User: The target is a Streptomyces flavodoxin: MHVLVGYATAHGSTRGVAERLAATLDRAGLKTDIRPLEAVDDADAYGAFVLGSAVHNQSWLDPAKGFVRDDLELLGSRPVWLFSVGMPGALRGPWRRMGPLEAPAILRSLPAGLSYRSHELFSGVILREHLPFGGRVGFRLMGGRYGDYRDWSAIAGWASRIATELVRT

The starting nanobody is: EVQLVESGGGLVQAGGSLRLFCAASGFTSSLDVYAWLRQAPGKRREWVALIPTAELIGYAKSVKDRFTISRDNAKNTVSLQMNSLKPEDTAIYFCAKLRPSEGGFDVSWGQGTQVTVSS

Structure prediction before any mutation:
């Protein structure tokens, strides 16, 4: 089974998530490629897909949406898992209730008819230099802290469940 | 695409009041955080008020107790009531929308509305 871990990233934290997913799948004995989605030349070469993107404007980045749109029929015939990278782990206090609302909004932005087995929303990295002035003010007033919020055990755990499903088939 | 349009600016005498409005069109979300910022001639843009929710509101020290921000999610509008205006409140006032994203917040800006406070 040849698995593609395809990603789109704005600041690099999504690439790190994709790398951990791919490493976990490889350790489970699956032949695994990791590629930026804009660099995938032949999607038909892969028997299964783990696709993900950084989230901006409650949506995947354009390269990731474009890949799904352009390969929708192929993806419908093969195992697909989805992941998104946002900031739910950085939310504090009453703002933590916003986290569960992100995933449905993100999924609504994807092409209709996409078939997938599961979707996971992971936290990314939030740095001061990634935020414009208004965003920095908002972040501090909402009690946010800059940092790396990636939960590596959750990321690896999800990839292990994917590997278990792919070995069964 | 979200577009923000500010209105309600104008000329007012010191001690007077003015109410600014910001209308959001296009895709809106209950996760959006709204803010007012201002930019005086020759100065950097500075924040004025922030409304993550109706219950959690922040103000710059210079406008505390004089300005009131509110939002109406049903109408997709945000307003700024400005009382006891001073000449140093003269600026272009901008509405901003902050939406959670992978790197923090994505920010959209309006074109601004001029407020001039005469002495």
């Amino acid at each position: 089974m040849h698995v593609l871990v395809g990603y789109a990233t704005a600041h690099g934290s999504t690439r790190g998530v994709a790398e951990r997913l791919a490493a976990t799948l490889d350790r489970a004995g699956l032949k695994t490629d990791i590629r930026p989605l804009e660099a995938v030349d032949d999607a038909d070469a892969y028997g299964a897909f783990v696709l993900g993107s950084a989230v901006h404007n409650q949506s995947w980045l354009d390269p990731a949406k474009g890949f799904v749109r352009d390969d929708l029929e192929l993806l419908g015939s093969r195992p697909v898992w989805l992941f998104s990278v946002g900031m739910p782990g950085a939310l504090r206090g009453p703002w933590r209730r916003m986290g569960p609302l992100e995933a449905p909004a993100i999924l609504r932005s994807l092409p209709a008819g996409l078939s997938y087995r599961s979707h996971e929303l992971f936290s990314g990295v939030i740095l001061r230099e990634h935020l414009p002035f208004g965003g920095r003010v908002g972040f501090r007033l909402m009690g946010g802290r800059y940092g790396d919020y990636r939960d590596w055990s959750a990321i690896a755990g999800w990839a292990s469940r994917i590997a278990t499903e792919l070995v069964r088939t | 695409e979200v577009q923000l349009v500010e209105s309600g600016g104008g000329l007012v005498q010191a001690g007077g009041s003015l109410r600014l409005f910001c209308a959001a069109s296009g895709f809106t979300s209950s996760l959006d955080v709204y803010a007012w910022l201002r930019q005086a001639p020759g100065k950097r843009r500075e924040w004025v008020a922030l409304i993550p929710t109706a219950e959690l509101i922040g103000y710059a020290k210079s406008v505390k107790d004089r300005f009131t921000i509110s939002r109406d999610n049903a109408k997709n509008t945000v307003s700024l009531q400005m009382n006891s205006l001073k000449p140093e409140d003269t600026a272009i006032y901008f509405c901003a929308k902050l939406r959670p994203s992978e790197g923090g917040f994505d920010v959209s800006w309006g074109q601004g509305t001029q407020v001039t406070v005469s002495s």

What is the site like?

Reply: It combines hydrophobic target residues, including Met87, Trp95, Met98, Phe139, Leu141 and Met142, with a polar loop carrying His56, Asn57 and Gln58. Numbering is sequential along each chain and follows no antibody scheme. All structures here are modelled, so every binding effect is a prediction, not a measurement. Each trial is compared with the parent sequence, the best design so far.

User: The starting nanobody has no reliable pose, so its CDR2 residue Leu50 has no assignable contacts. Does the L50K variant retain less affinity?

Reply: No, it is predicted to retain about the same. The pose is still uncertain with lysine, leaving no contacts to interpret. Leu50 stays.

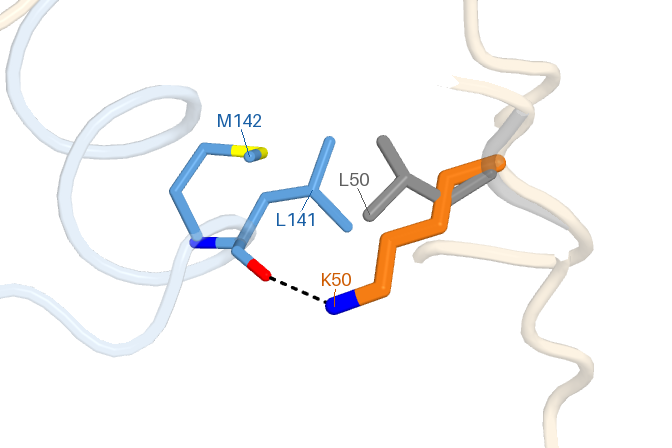
L50K near target Leu141 and Met142, with the old binder laid onto the new pose, the old side chain gray, the new one orange and target residues blue. These views use one predicted model apiece and draw its polar contacts as dashes; the text counts only contacts that most of the models share.

User: Binder Gly58, also in CDR2, likewise has no assignable contacts. Briefly: G58H and binding?

Reply: It improves predicted binding. The nanobody now adopts a defined pose, with His58 just grazing target Leu141. So light a contact hardly explains the gain, though replacing a flexible glycine may steady the backbone. G58H joins the parent sequence.

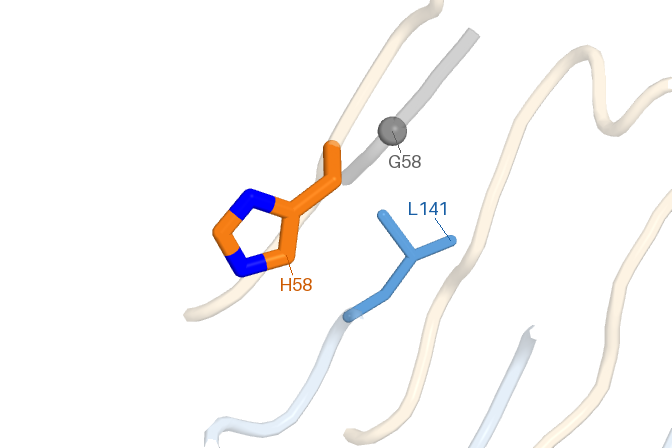
G58H beside target Leu141.

User: Binder Pro52 in CDR2 rests against target Trp95 and Met142. How would P52L change the interaction?

Reply: It likely wouldn't change it, by the predictions. Leu52 keeps target Trp95 and trades Met142 for Met98. Binder Val33 also reaches Met98, and binder Leu50 and Leu56 meet Trp95, but this extra packing brings no clear benefit. The mutation is dropped.

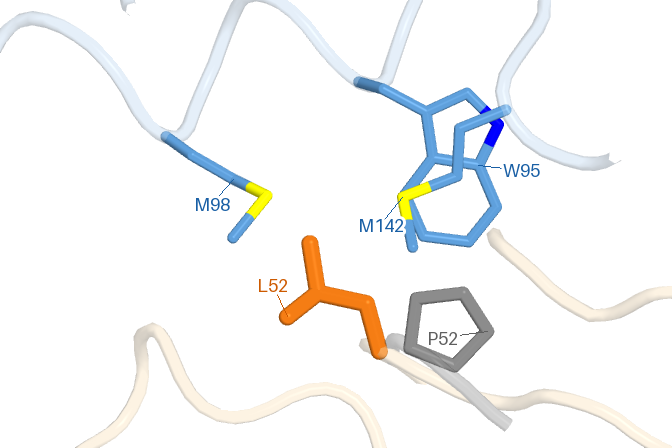
P52L among target Trp95, Met98 and Met142.

User: Binder Asp106 in CDR3 lies against target His56, hydrogen-bonding to it and to the backbone of Asn57. Does binding survive D106R intact?

Reply: No, predicted binding weakens greatly, and the nanobody can no longer be placed reliably. A long, positive arginine probably cannot replace a short hydrogen-bond acceptor against this loop. Asp106 stays.

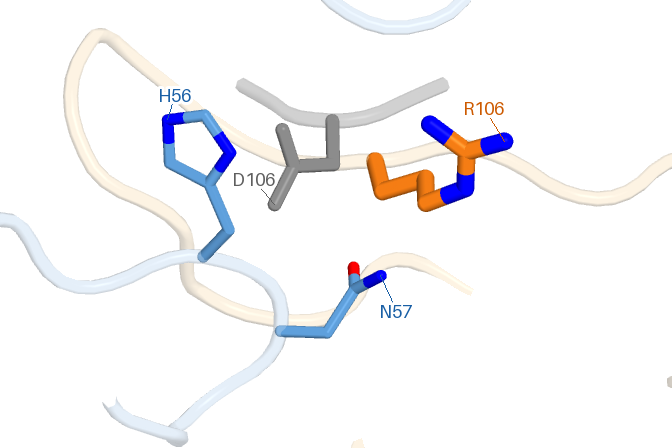
D106R beside target His56 and Asn57.

User: Back to binder Pro52, on target Trp95 and Met142. True or false: relative to the parent sequence, P52Y would favor binding.

Reply: True, as modelled. Tyr52 lies against target Trp95 and Met98. Binder Leu50 and Leu56 gain Trp95 and binder Pro100 gains Met98, while binder Val33 loses Trp95 and Met142, and Leu50 loses Leu141. Leucine at 52 reaches the same partners without benefit, so tyrosine's broad ring or its hydroxyl may make the difference. P52Y is carried forward.

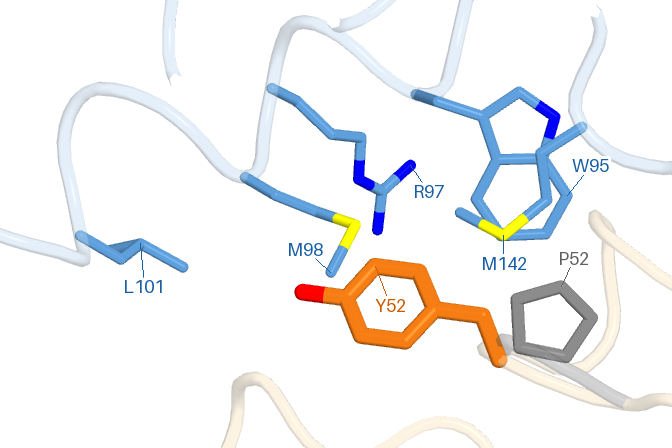
P52Y among target Trp95, Arg97, Met98, Leu101 and Met142.

User: Binder Pro100 in CDR3 touches target Met87 and Met98. Is P100F a neutral change?

Reply: No, it's predicted to be detrimental. Phe100 contacts target Val55, Gly86, Met87 and Glu102, with a backbone hydrogen bond to Gln58. Despite some gains elsewhere, binder Asp106 loses its hydrogen bond to target His56, and binder Glu102 leaves target Val85. Fitting the ring into this parent sequence seems to disturb CDR3. Pro100 stays.

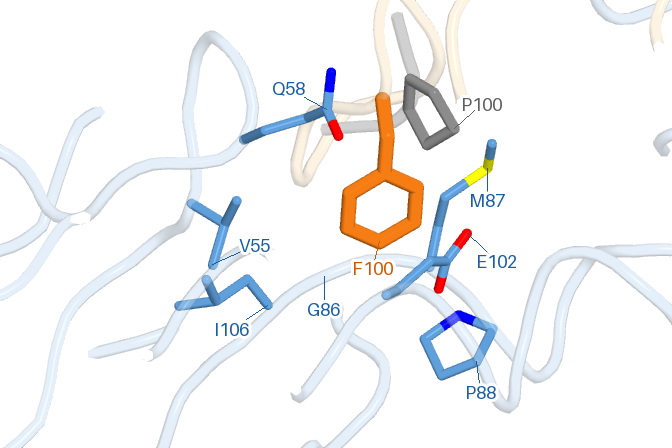
P100F near target Val55, Gln58, Gly86, Met87 and Glu102.

User: In CDR1, binder Phe27 contacts target Gln58 and binder Ser30 grazes target Leu101, while Tyr52 sits on target Trp95 and Met98. Does F27N+S30I+Y52V retain less affinity?

Reply: Yes, it is expected to retain far less. Neither Asn27 nor Ile30 holds a steady contact, Val52 keeps only Trp95, and binder Asp106 no longer packs against target His56. Losing two aromatic rings plausibly costs packing, but no single mutation can be blamed. None is kept.

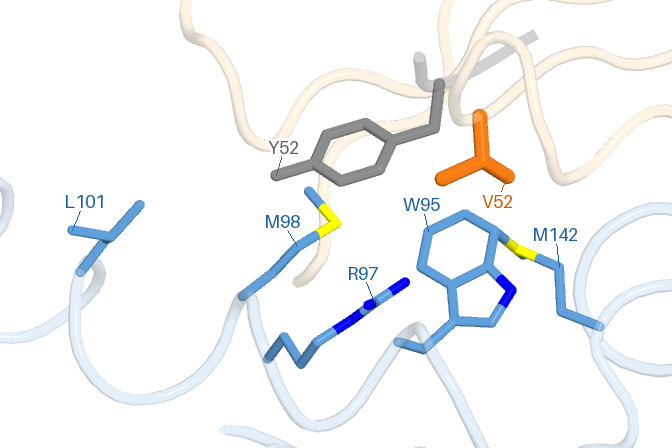
Y52V among target Trp95, Arg97, Met98, Leu101 and Met142.

User: Binder Gly104 in CDR3 brushes target Met87, Ile126 and Leu131. Briefly: G104K and binding?

Reply: It severely impairs predicted binding, and no dependable pose remains. There is probably little room for a long, charged side chain among these hydrophobic residues, or the loop may need glycine's flexibility. Gly104 stays.

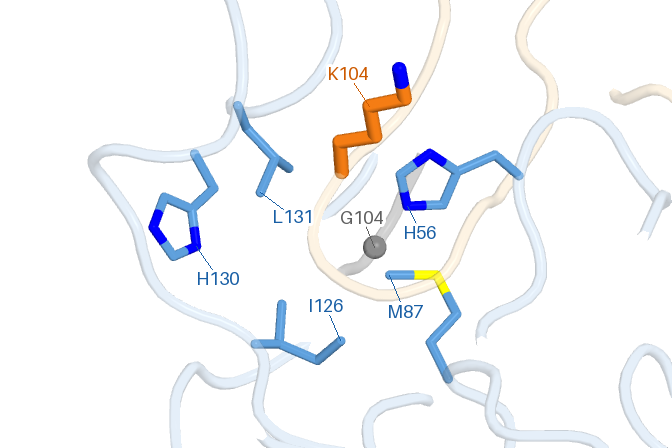
G104K near target His56, Met87, Ile126, His130 and Leu131.

User: Binder Leu56 in CDR2 leans on target Pro94 and Trp95. How would L56D change the interaction?

Reply: Its computed strength would stay about the same. Asp56 keeps Trp95, gives up Pro94 and forms a salt bridge with target Arg97. The charge pair may simply offset the lost hydrophobic packing. Leu56 stays.

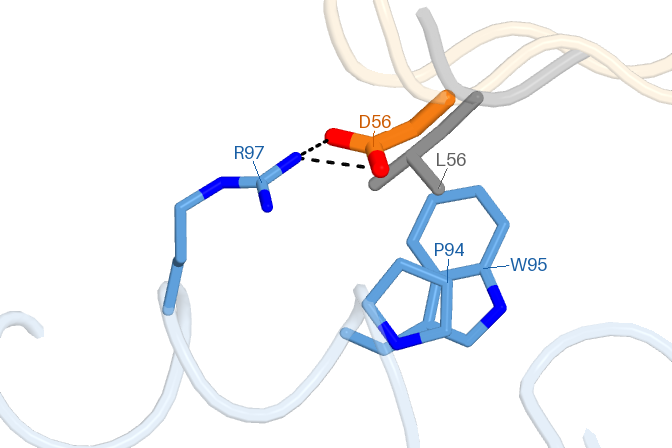
L56D beside target Pro94, Trp95 and Arg97.

User: Binder Glu102 in CDR3 hydrogen-bonds to target Ser13, His56 and the Val55 backbone, and packs against Ala54 and Val85. Binder Tyr52 and Gly104 have the contacts already described. Does binding survive Y52A+E102S+G104T intact?

Reply: No, it weakens sharply in the model, and the pose shifts. Ala52 keeps only target Met98, Thr104 meets target His56, and Ser102 merely skims target Val55, Met87 and Glu102. Lost packing, lost hydrogen bonds and added bulk at 104 could all contribute, and this trial cannot separate them. The parent sequence stands.

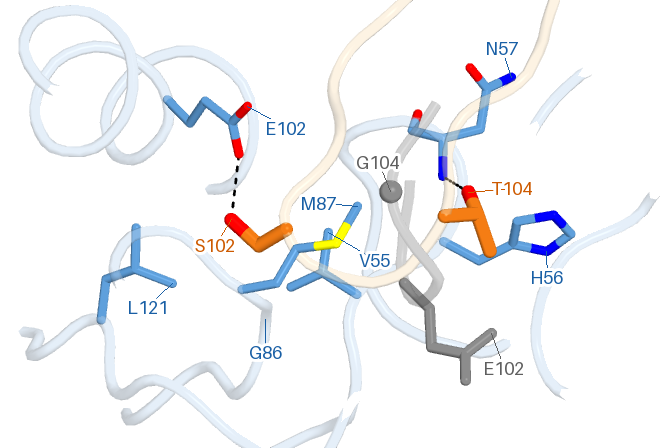
E102S and G104T near target Val55, His56, Met87 and Glu102, with the old binder laid onto the new pose.

User: Binder Phe105 in CDR3 contacts target Met87, Phe139 and Met142. True or false: F105L would favor binding.

Reply: True, according to the prediction. Leu105 leaves Met87, keeps the other two and adds target Gly135 and Gly138. Binder Leu50 regains target Leu141, and binder Tyr52 reaches target Arg97. The smaller side chain may nestle closer to the helix where those glycines leave room. F105L is carried forward.

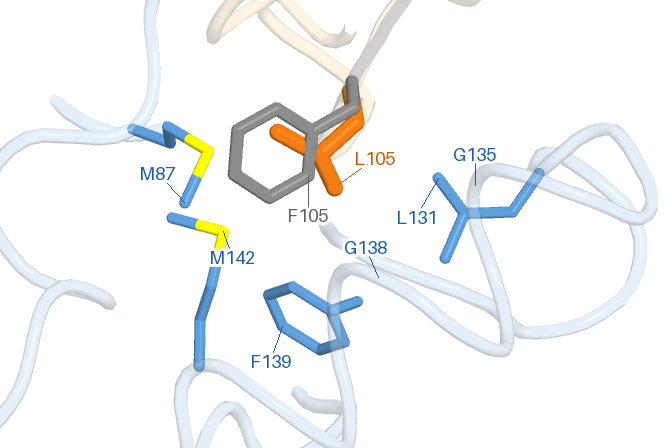
F105L among target Met87, Gly135, Gly138, Phe139 and Met142.

User: Binder Glu102 still hydrogen-bonds to target Ser13 and His56. Is E102S alone neutral for binding?

Reply: No, the modelled effect is detrimental. Ser102 still touches target Ala54 and Val85 and adds a hydrogen bond to the Val55 backbone, but the bonds to Ser13 and His56 disappear. Serine is probably too short to reach them. The glutamate stays.

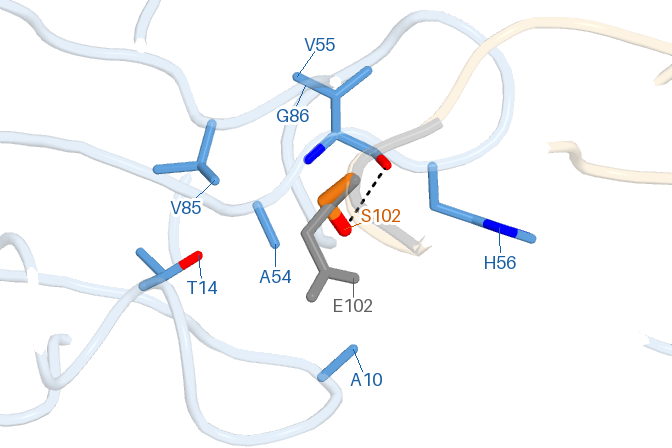
E102S near target Ala54, Val55, His56 and Val85.

User: Binder Tyr52 now touches target Trp95, Arg97 and Met98. Does the Y52F variant retain less affinity than the parent sequence?

Reply: Yes, its predicted affinity is lower. Phe52 keeps Trp95 and Met98 but loses Arg97, suggesting that the hydroxyl gives useful reach toward that residue. Tyr52 stays.

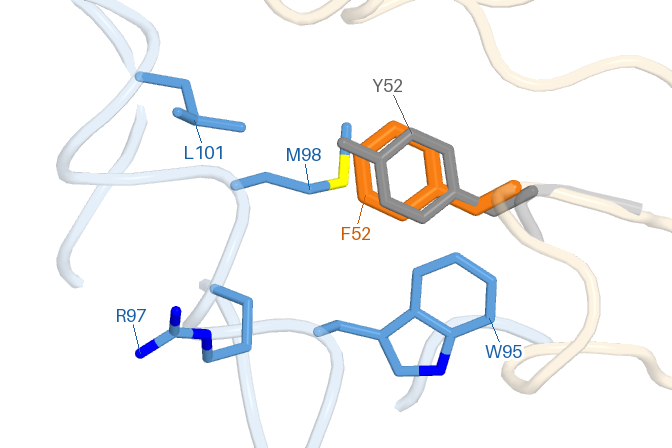
Y52F beside target Trp95, Arg97, Met98 and Leu101.

User: With Tyr52 placed as before, binder Leu56 rests on target Pro94 and Trp95, and binder Pro100 on target Met87 and Met98. Briefly: Y52F+L56I+P100F and binding?

Reply: Together they improve predicted binding, and all three are kept. Phe52 contacts target Trp95, Met98 and Leu101, and Ile56 covers target Pro94, Trp95 and Arg97. Phe100 sits in a hydrophobic pocket of target Met87, Leu91, Met98, Phe139 and Met142. Binder Arg99 gains a hydrogen bond to target Asn57, while binder Glu102 loses its bond to target His56.

Y52F and P100F each fare worse alone, so context matters. Ile56 may compensate at Arg97, and the earlier F105L may free the space that Phe100 now fills. No variant isolates either explanation.

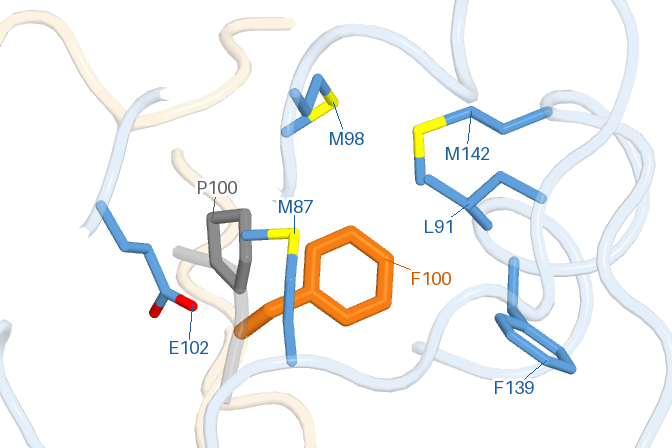
P100F among target Met87, Leu91, Met98, Phe139 and Met142.

User: With binder Phe100 in that pocket, how would F100V change the interaction?

Reply: It would weaken it greatly, by the predictions. Val100 reaches only target Met87, and binder Leu50 loses target Met142. Valine is hydrophobic but apparently too small to span the pocket. Phe100 stays.

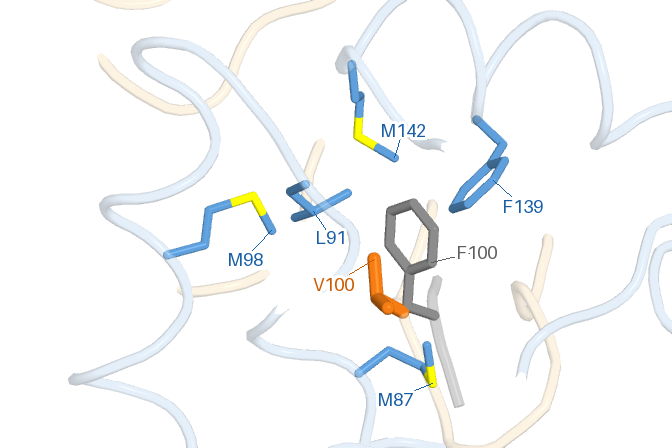
F100V among target Met87, Leu91, Met98, Phe139 and Met142.

User: Binder Glu55 in CDR2 makes only glancing contact with target Arg97. Is E55S neutral?

Reply: Yes, it is predicted to be about neutral. Ser55 touches Arg97 just as lightly, so the negative charge seems to contribute little here. Glu55 stays.

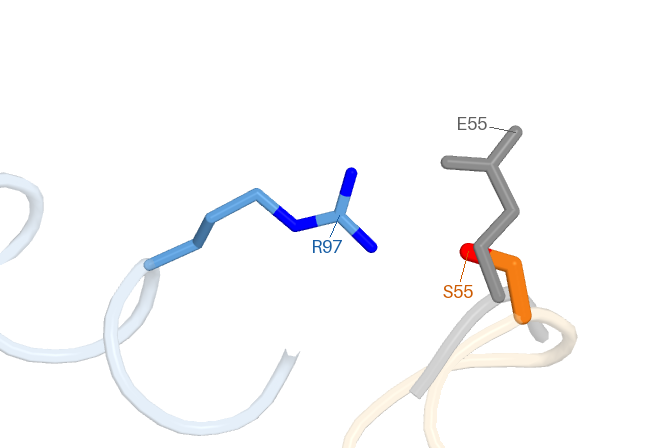
E55S beside target Arg97.

User: Which design is best overall?

Reply: The one carrying P52F+L56I+G58H+P100F+F105L, which has a confidently modelled interface and is predicted to bind far better than the start. Its sequence is: EVQLVESGGGLVQAGGSLRLFCAASGFTSSLDVYAWLRQAPGKRREWVALIFTAEIIHYAKSVKDRFTISRDNAKNTVSLQMNSLKPEDTAIYFCAKLRFSEGGLDVSWGQGTQVTVSS

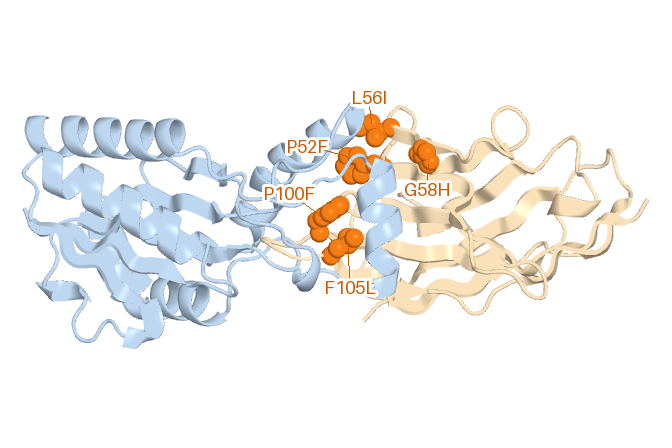
The whole final complex, with the target pale blue, the binder pale orange and side chains that differ from the start as orange spheres.

User: What does this target want from a binder?

Reply: The predictions favor hydrophobic packing beside well-placed polar contacts. On the binder, that means an aromatic ring at 52 against target Trp95 and Met98, and leucine at 105 by the helix carrying target Gly135. Phenylalanine at 100 suits the methionine-rich pocket when accompanied by binder Phe52, Ile56 and Leu105. Histidine is preferred to glycine at 58, next to target Leu141.

For polar contacts, they favor binder Glu102, long enough to reach target Ser13, and binder Asp106, although the latter has no direct contact in the final model. Binder positions 55 and 56 appear more tolerant.

They disfavor long, positive side chains at 104 or 106, shortening binder Glu102 to serine or Phe100 to valine, and the combinations that strip the ring from 52. A mutation disfavored alone may still be worth retrying once its neighbors change.